# Substitutions in a minibinder against a TOBE domain-containing protein

The target was a TOBE domain-containing protein from a Kiritimatiellia bacterium.

Target sequence: MNFFTGTIEPAEGGLWFNEGGFRVRLSDELAARADAWSGKEVVFGIRPEDIADTLYVGNPAPDHCLKARVDVIEPMGAEVFIYFTTGRHSFVARMNTTEQAEVNQELSLIFSMKKAHLFHPETGARLA

Starting binder sequence: NLELESLGKGIVSLFVSKGMSRKEAKEFADYVVNHAEENGMDIDDAAFFLQRQARKLEPGFTEMDFLRLFVRYILSYDEAERRAAQ

This is the structural model for those sequences.
């Protein structure tokens, strides 16, 4: 799983995770768990398989998108693990070998926000 | 738990690569794995616990260190298992 430290922010009628370099809107389910954490530091988690290049996604929701730079490309059979940087965090996505990426390229990515997780930054407990 | 056993191997490999003795690396790996088992942690909870504990011991660990560990010892293993089951 990828882990990002950031803050919970109320905005635009919802709750957002602000990493500092990007913001993503929490799902209604996750927002209900995070309500008590508004304005507080949390750890956001998402698995490599729940990250996609917006180029290959029909009608990507802008509130779930971010930009990141390709750091390392690690081919592993039929899949490619691509390591990114936001400038604040490093993370990894699992992509198909048919998807094109180059080192130092900036990509627009989308998170599957229904698959996102929040953790307490000190105890590591999942937020309830 | 095969995922937690693989995580333990990844911890030893990483810590030895940073200059820790094999004995110390194994003791830390066992601590992480045993804690995860005792608390019913899934592999993602265990990975987060690893990162928090490891940074207390050695602040020089990078995010890339843990990401590469997870890909090589967890995701590559799980992918091979899924393909073999098809």
């Amino acid at each position: 799983m990828n882990f990002f430290t950031g803050t919970i922010e109320p905005a635009e009628g919802g709750l957002w995770f602000n990493e500092g370099g990007f913001r993503v809107r929490l799902s209604d389910e996750l927002a209900a768990r995070a309500d008590a954490w508004s304005g507080k530091e949390v750890v956001f988690g998402i698995r490599p398989e729940d990250i996609a290049d917006t180029l290959y996604v029909g009608n990507p929701a802008p509130d779930h998108c971010l930009k990141a730079r390709v750091d390392v490309i690690e081919p592993m059979g039929a899949e490619v693990f691509i390591y990114f940087t936001t400038g604040r965090h490093s993370f990894v996505a699992r992509m198909n070998t048919t998807e094109q990426a180059e080192v130092n390229q900036e990509l627009s990515l989308i998170f599957s926000m229904k698959k996102a997780h929040l953790f307490h930054p000190e105890t590591g407990a999942r937020l309830a | 738990n095969l995922e937690l056993e693989s995580l333990g191997k990844g911890i030893v490999s990483l810590f030895v690569s940073k200059g820790m003795s094999r004995k110390e690396a194994k003791e830390f790996a066992d601590y992480v794995v045993n804690h995860a088992e005792e608390n019913g942690m899934d592999i993602d909870d265990a990975a987060f616990f690893l990162q928090r504990q490891a940074r207390k011991l050695e602040p020089g660990f990078t995010e890339m260190d843990f990401l590469r560990l997870f890909v090589r010892y967890i995701l590559s293993y799980d992918e091979a298992e899924r393909r073999a089951a098809q």

All structures and binding effects described here were computed, not measured.

## Glu79→Gln

In the starting design, which served as the initial reference, Glu79 of binder helix 4 lay near the target's own Glu79. The glutamine variant ranked lower. Gln79 made no steady target contact, and binder Met64 lost its contact with target Ser90. Removing a like-charge pairing might have been expected to help, and the contacts did not clearly explain the result.

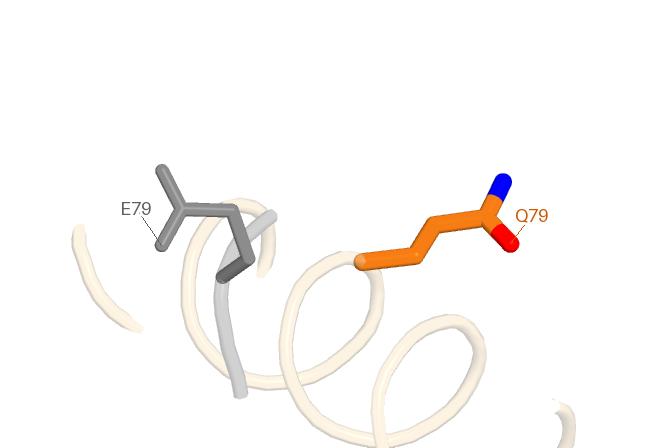
Glu79→Gln, with the old binder laid onto the new pose and no target residue close enough to draw; close-ups show old side chains in gray, new ones in orange and target residues in blue. In every panel, a dashed line is a polar contact in that particular model; the description keeps to bonds found in a majority of the models.

## Arg52→Leu

Arg52, in binder helix 3, hydrogen-bonded to the backbone of target Glu122 and Thr123 and rested against Gly124. With leucine here, the prediction was essentially unchanged, and the reference was retained. Leu52 only grazed the target loop from Pro121 to Gly124, suggesting that the arginine's hydrogen bonds were dispensable in the starting design.

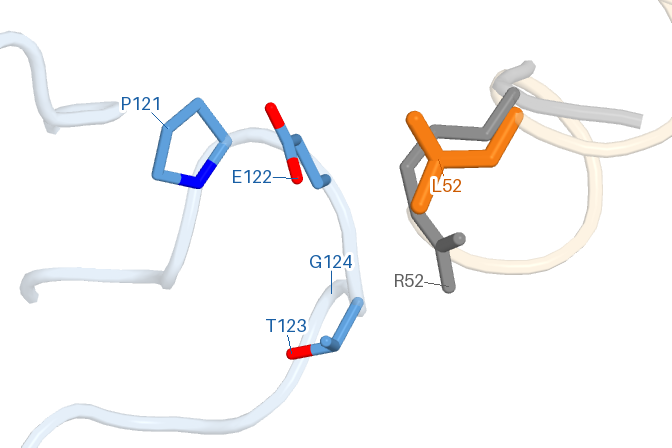
Arg52→Leu beside target Pro121, Glu122, Thr123 and Gly124.

## Leu67→Asn

Leu67 of binder helix 4 lay against target Tyr83, Ser90, Phe91 and Val92. Asparagine came out ahead in the prediction, and this variant became the reference. Asn67 kept the contacts with Tyr83, Phe91 and Val92 while hydrogen-bonding to the Ser90 backbone. Its amide probably satisfied a polar strand group that leucine could only cover. Changes elsewhere may also have contributed: binder Asp44 gained a hydrogen bond to target His117, and binder Ala47 met target Phe3.

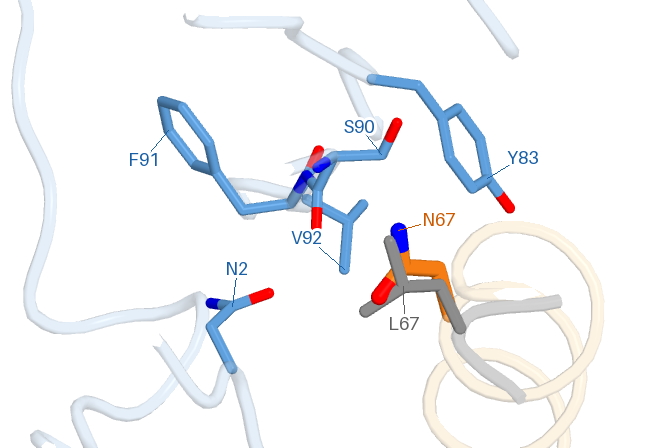
Leu67→Asn with target Asn2, Tyr83, Ser90, Phe91 and Val92.

## Asp44→His

Asp44, in binder helix 3, formed a salt bridge with target Arg47, hydrogen-bonded to His117 and touched Met1. Histidine made the modelled interaction much weaker. His44 hydrogen-bonded to Arg47 and the Met1 backbone, but the salt bridge and the His117 contact were gone. A largely neutral ring was probably a poor replacement for a compact carboxylate beside the target's arginine.

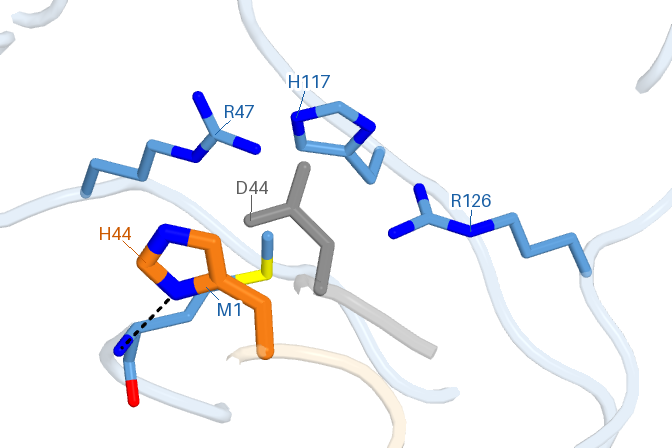
Asp44→His with target Met1, Arg47, His117 and Arg126.

## Phe48→Ser

Phe48 of binder helix 3 sat against target Phe3, Val43, Phe119 and Gly124. The serine variant ranked far worse. Ser48 still touched both phenylalanines and hydrogen-bonded to the Gly124 backbone, but no longer reached Val43. The new bond apparently could not compensate for leaving much of this hydrophobic patch uncovered.

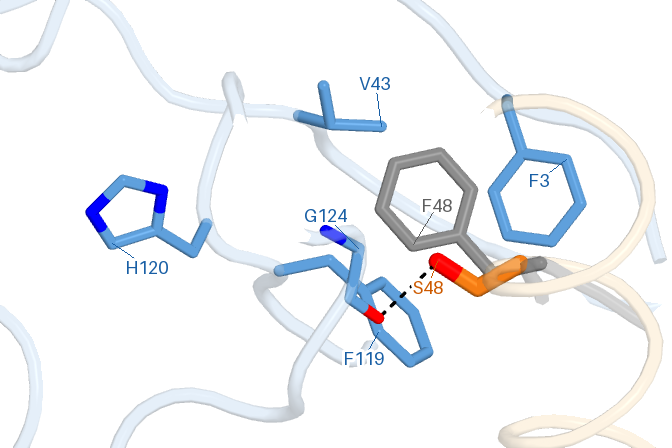
Phe48→Ser with target Phe3, Val43, Phe119, His120 and Gly124.

## Arg52→Tyr

In the Asn67 reference, binder Arg52 hydrogen-bonded to the backbone of target Glu122 and Thr123 and lay against Thr123 and Gly124. Tyrosine was predicted to impair binding severely. Tyr52 engaged only Glu122, through a backbone hydrogen bond and close contact. Since leucine had been tolerated earlier, a rigid ring that fitted the loop poorly was a likelier cause than lost hydrogen bonding alone.

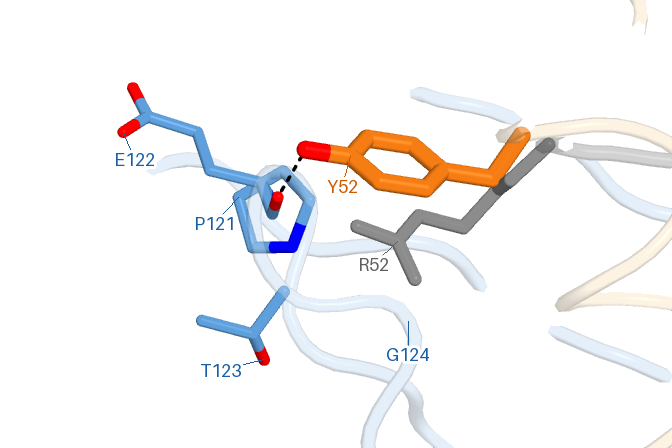
Arg52→Tyr beside target Pro121, Glu122, Thr123 and Gly124.

## Asp42→Tyr

From the binder loop preceding helix 3, Asp42 made a salt bridge with target Arg126. Its replacement by tyrosine came out behind in the prediction. Tyr42 merely brushed Arg126, so the lost charge pairing was a plausible cause. The bond between binder Asp44 and target His117 also disappeared, as it had with serine at binder position 48 and tyrosine at 52, making that loss hard to attribute to any particular chemistry.

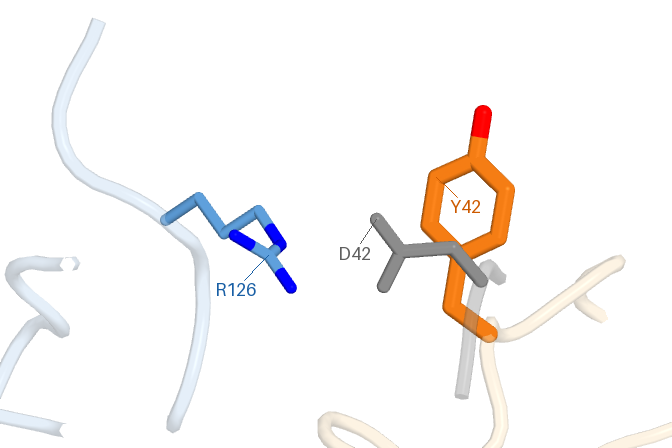
Asp42→Tyr beside target Arg126.

## Arg52→Ile

Isoleucine was substituted for binder Arg52, the residue hydrogen-bonded to the target backbone at Glu122 and Thr123. The variant ranked lower. Ile52 had only faint contact with those residues and Gly124, much as leucine had. The contacts therefore did not explain the differing outcomes. Isoleucine's β-branch may have suited the helix less well, although the two substitutions were made in different references.

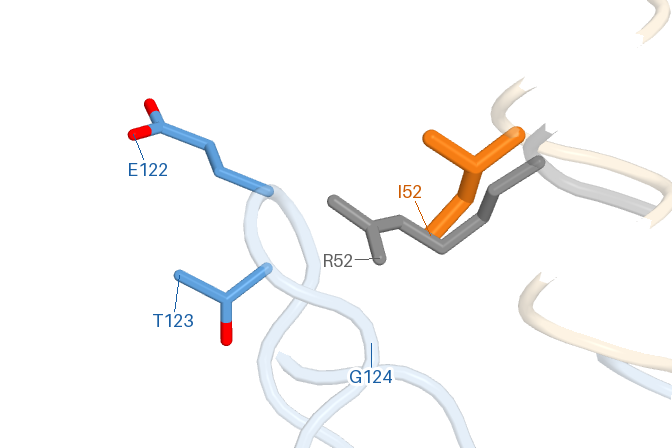
Arg52→Ile beside target Glu122, Thr123 and Gly124.

## Val71→Leu

Val71 of binder helix 4 nestled against target Phe81, Tyr83 and Val92. Leucine came out far behind in the prediction. The complex could not be modelled with confidence, so no new contacts could be assigned. Possibly the space against these target strands accommodated valine but not a longer side chain.

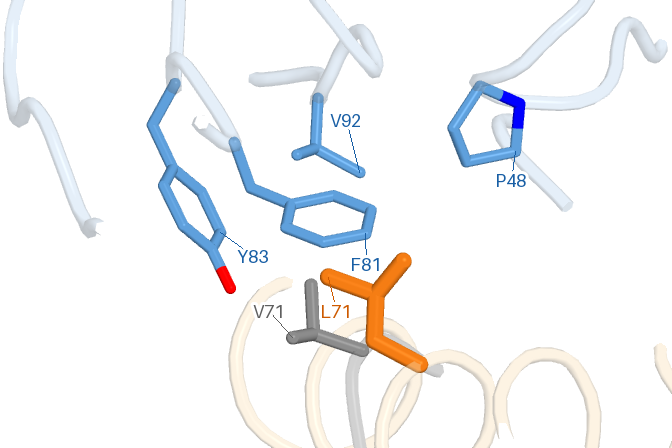
Val71→Leu with target Pro48, Phe81, Tyr83 and Val92.

## Phe48→Tyr

This substitution added a hydroxyl to binder Phe48, whose ring covered target Phe3, Val43, Phe119 and Gly124. The variant ranked about level with the reference and was not carried forward. Tyr48 touched the same residues and made no new hydrogen bond. The ring seemed to do the work, with the hydroxyl accommodated at no evident benefit.

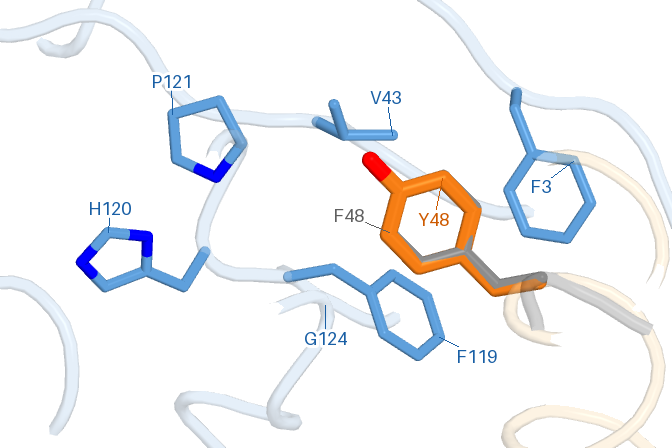
Phe48→Tyr with target Phe3, Val43, Phe119, His120, Pro121 and Gly124.

## Asp45→Gly

Asp45 of binder helix 3 shared target Arg126 with binder Asp42, forming its own salt bridge. The modelled interaction got weaker with glycine. Gly45 made only marginal contact with target Phe119 and Arg126. Loss of the charge pair was a likely reason, and glycine's flexibility may also have loosened the helix.

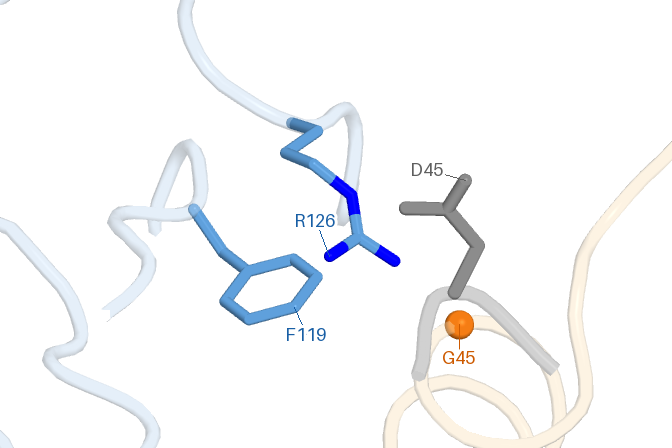
Asp45→Gly beside target Phe119 and Arg126.

## Asp44→Tyr

Binder Asp44, which paired with target Arg47 and contacted Met1 and His117, was changed to tyrosine. This variant ranked far lower. Tyr44 touched Met1 and hydrogen-bonded to Arg47, but lacked the salt bridge and the His117 contact. Binder Ile74 also lost its hold on target Pro48 and Phe81. As with histidine, a hydrogen-bonding ring seemed unable to stand in for a small, negatively charged group.

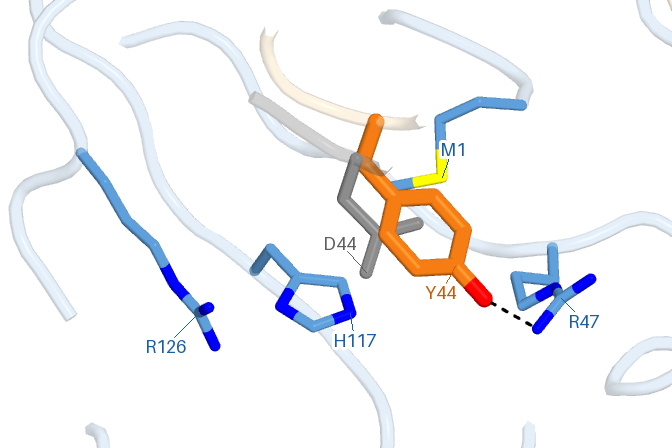
Asp44→Tyr with target Met1, Arg47, His117 and Arg126.

## Leu75→Phe

Leu75, in binder helix 4, rested on target Phe81. Phenylalanine was predicted to impair binding. Phe75 kept that contact and extended to target Glu49 and Arg94. The broader contact may have been unproductive because it placed a nonpolar ring against charged groups that favor water or polar partners.

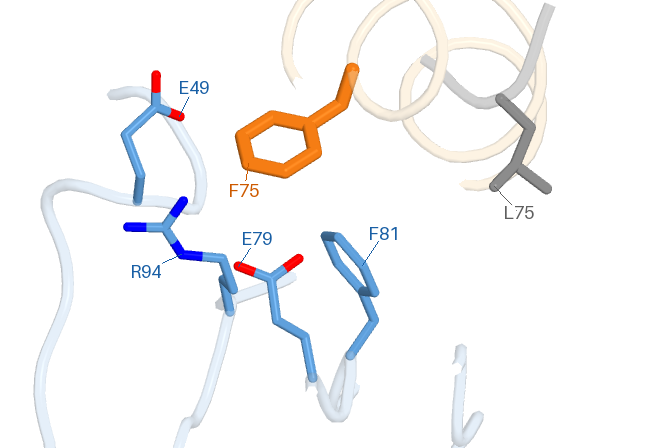
Leu75→Phe with target Glu49, Glu79, Phe81 and Arg94, the old binder laid onto the new pose.

## Phe48→Met

Methionine replaced the ring of binder Phe48 at the patch formed by target Phe3, Val43, Phe119 and Gly124. The variant ranked worse. Met48 reached all the same residues, so the contacts alone did not account for the decline. Taken with serine and tyrosine, the result suggested that a flat aromatic ring fitted best, and a flexible hydrophobic chain only partly replaced it.

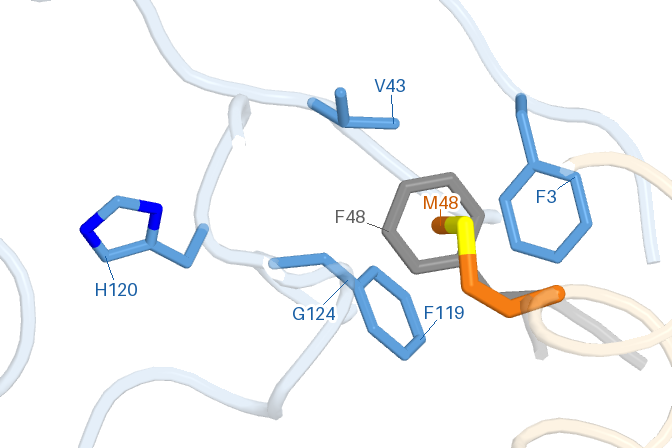
Phe48→Met with target Phe3, Val43, Phe119, His120 and Gly124.

## Arg68→Leu

Arg68 of binder helix 4 lay against target Tyr83 and formed a salt bridge with Glu74. With leucine, the design came out behind in the prediction. Leu68 retained the Tyr83 contact, while binder Arg72 took up a salt bridge with Glu74. That replacement was apparently insufficient, perhaps because Arg68 had usefully combined nonpolar contact and charge pairing in one side chain.

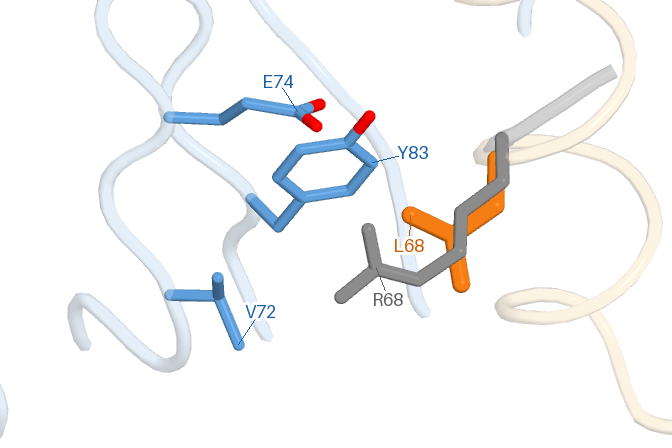
Arg68→Leu with target Val72, Glu74 and Tyr83.

## Glu63→Asp

Glu63, in binder helix 4, touched target His89 and Ser90 and hydrogen-bonded to the Ser90 backbone. Aspartate was predicted to improve binding, and the variant, which also carried Asn67, became the reference. Asp63 kept the Ser90 contact and hydrogen bond but no longer touched His89. No added contact explained the gain; the shorter side chain may have made the same bond with less loss of flexibility.

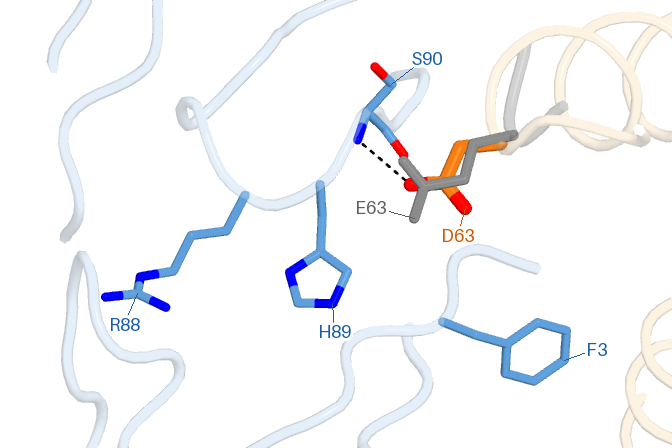
Glu63→Asp with target Phe3, Arg88, His89 and Ser90.

## Phe66→Tyr

Phe66 of binder helix 4 leaned against target Phe3. Tyrosine in its place weakened the modelled interaction. Tyr66 kept that contact and added a hydrogen bond to the backbone of target Met1, but binder Ala47 lost contact with Phe3, and binder Arg52 with target Gly124. Accommodating the hydroxyl may have shifted helix 3 at a cost greater than the bond's value.

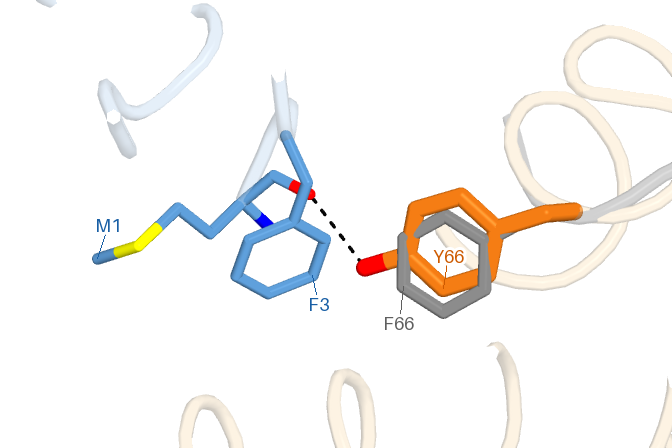
Phe66→Tyr beside target Met1 and Phe3.

## Asn67→Ser

Binder Asn67 hydrogen-bonded to the backbone of target Ser90 and contacted Tyr83, Phe91 and Val92. Serine ranked far lower. Ser67 still touched Tyr83 and Val92 but lost Phe91 and the backbone bond. Polarity alone was apparently not enough: asparagine seemed to combine a size close to leucine's with a hydrogen-bonding group that could reach the strand.

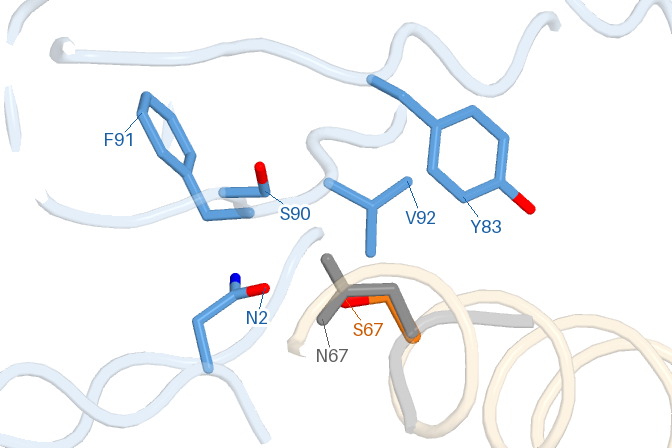
Asn67→Ser with target Asn2, Tyr83, Ser90, Phe91 and Val92.

## Ala47→Pro

Ala47 of binder helix 3 touched target Phe3. The proline variant came out far behind in the prediction. Pro47 still met Phe3, but binder Phe66 no longer did, and binder Arg68 lost its salt bridge with target Glu74. Proline lacks a backbone amide hydrogen and may have distorted the helix that carried Asp44 and Phe48.

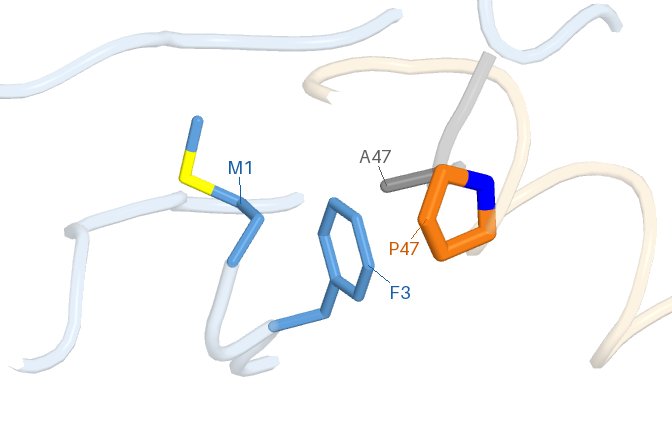
Ala47→Pro beside target Met1 and Phe3.

## Final design and preferences of the target

The best design overall carried Leu67→Asn and Glu63→Asp. It ranked far better than the starting design, and its interface was predicted with confidence.

Final binder sequence: NLELESLGKGIVSLFVSKGMSRKEAKEFADYVVNHAEENGMDIDDAAFFLQRQARKLEPGFTDMDFNRLFVRYILSYDEAERRAAQ

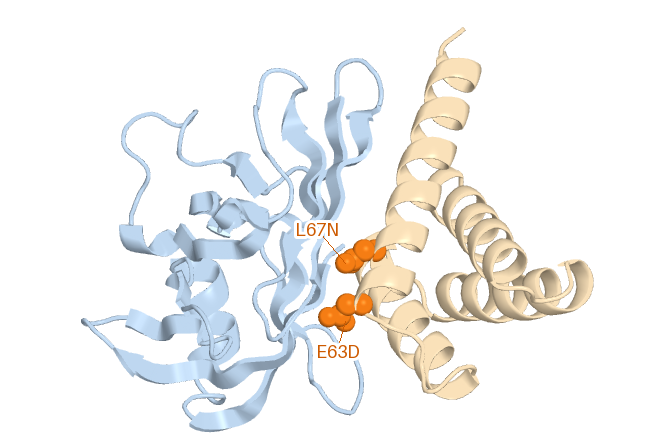
The final complex, with the target in pale blue, the binder in pale orange and the side chains that differ from the start as orange spheres.

Along binder helix 3, the predictions favored an aromatic ring at position 48, either phenylalanine or tyrosine, over the target's Phe3, Val43 and Phe119. They also favored aspartates nearby: at 44 for target Arg47 and His117, and at 42 and 45 for target Arg126. Arginine at binder position 52 was not bettered, although leucine matched it in the starting design.

Along binder helix 4, the predictions favored Asp63 and Asn67, both hydrogen-bonded to the backbone of target Ser90. Binder Val71 and Leu75 suited the hydrophobic surface around target Phe81, Phe66 suited target Phe3, and Arg68 suited target Glu74 and Tyr83.

The predictions argued against removing those salt bridges, enlarging the side chains at binder positions 71 and 75, and placing serine at 48 or 67, tyrosine or isoleucine at 52, or proline at 47. An added hydrogen bond, a wider contact or the removal of a like-charge pair was not sufficient in itself. The favored side chains appeared to match their part of the target in both size and chemistry.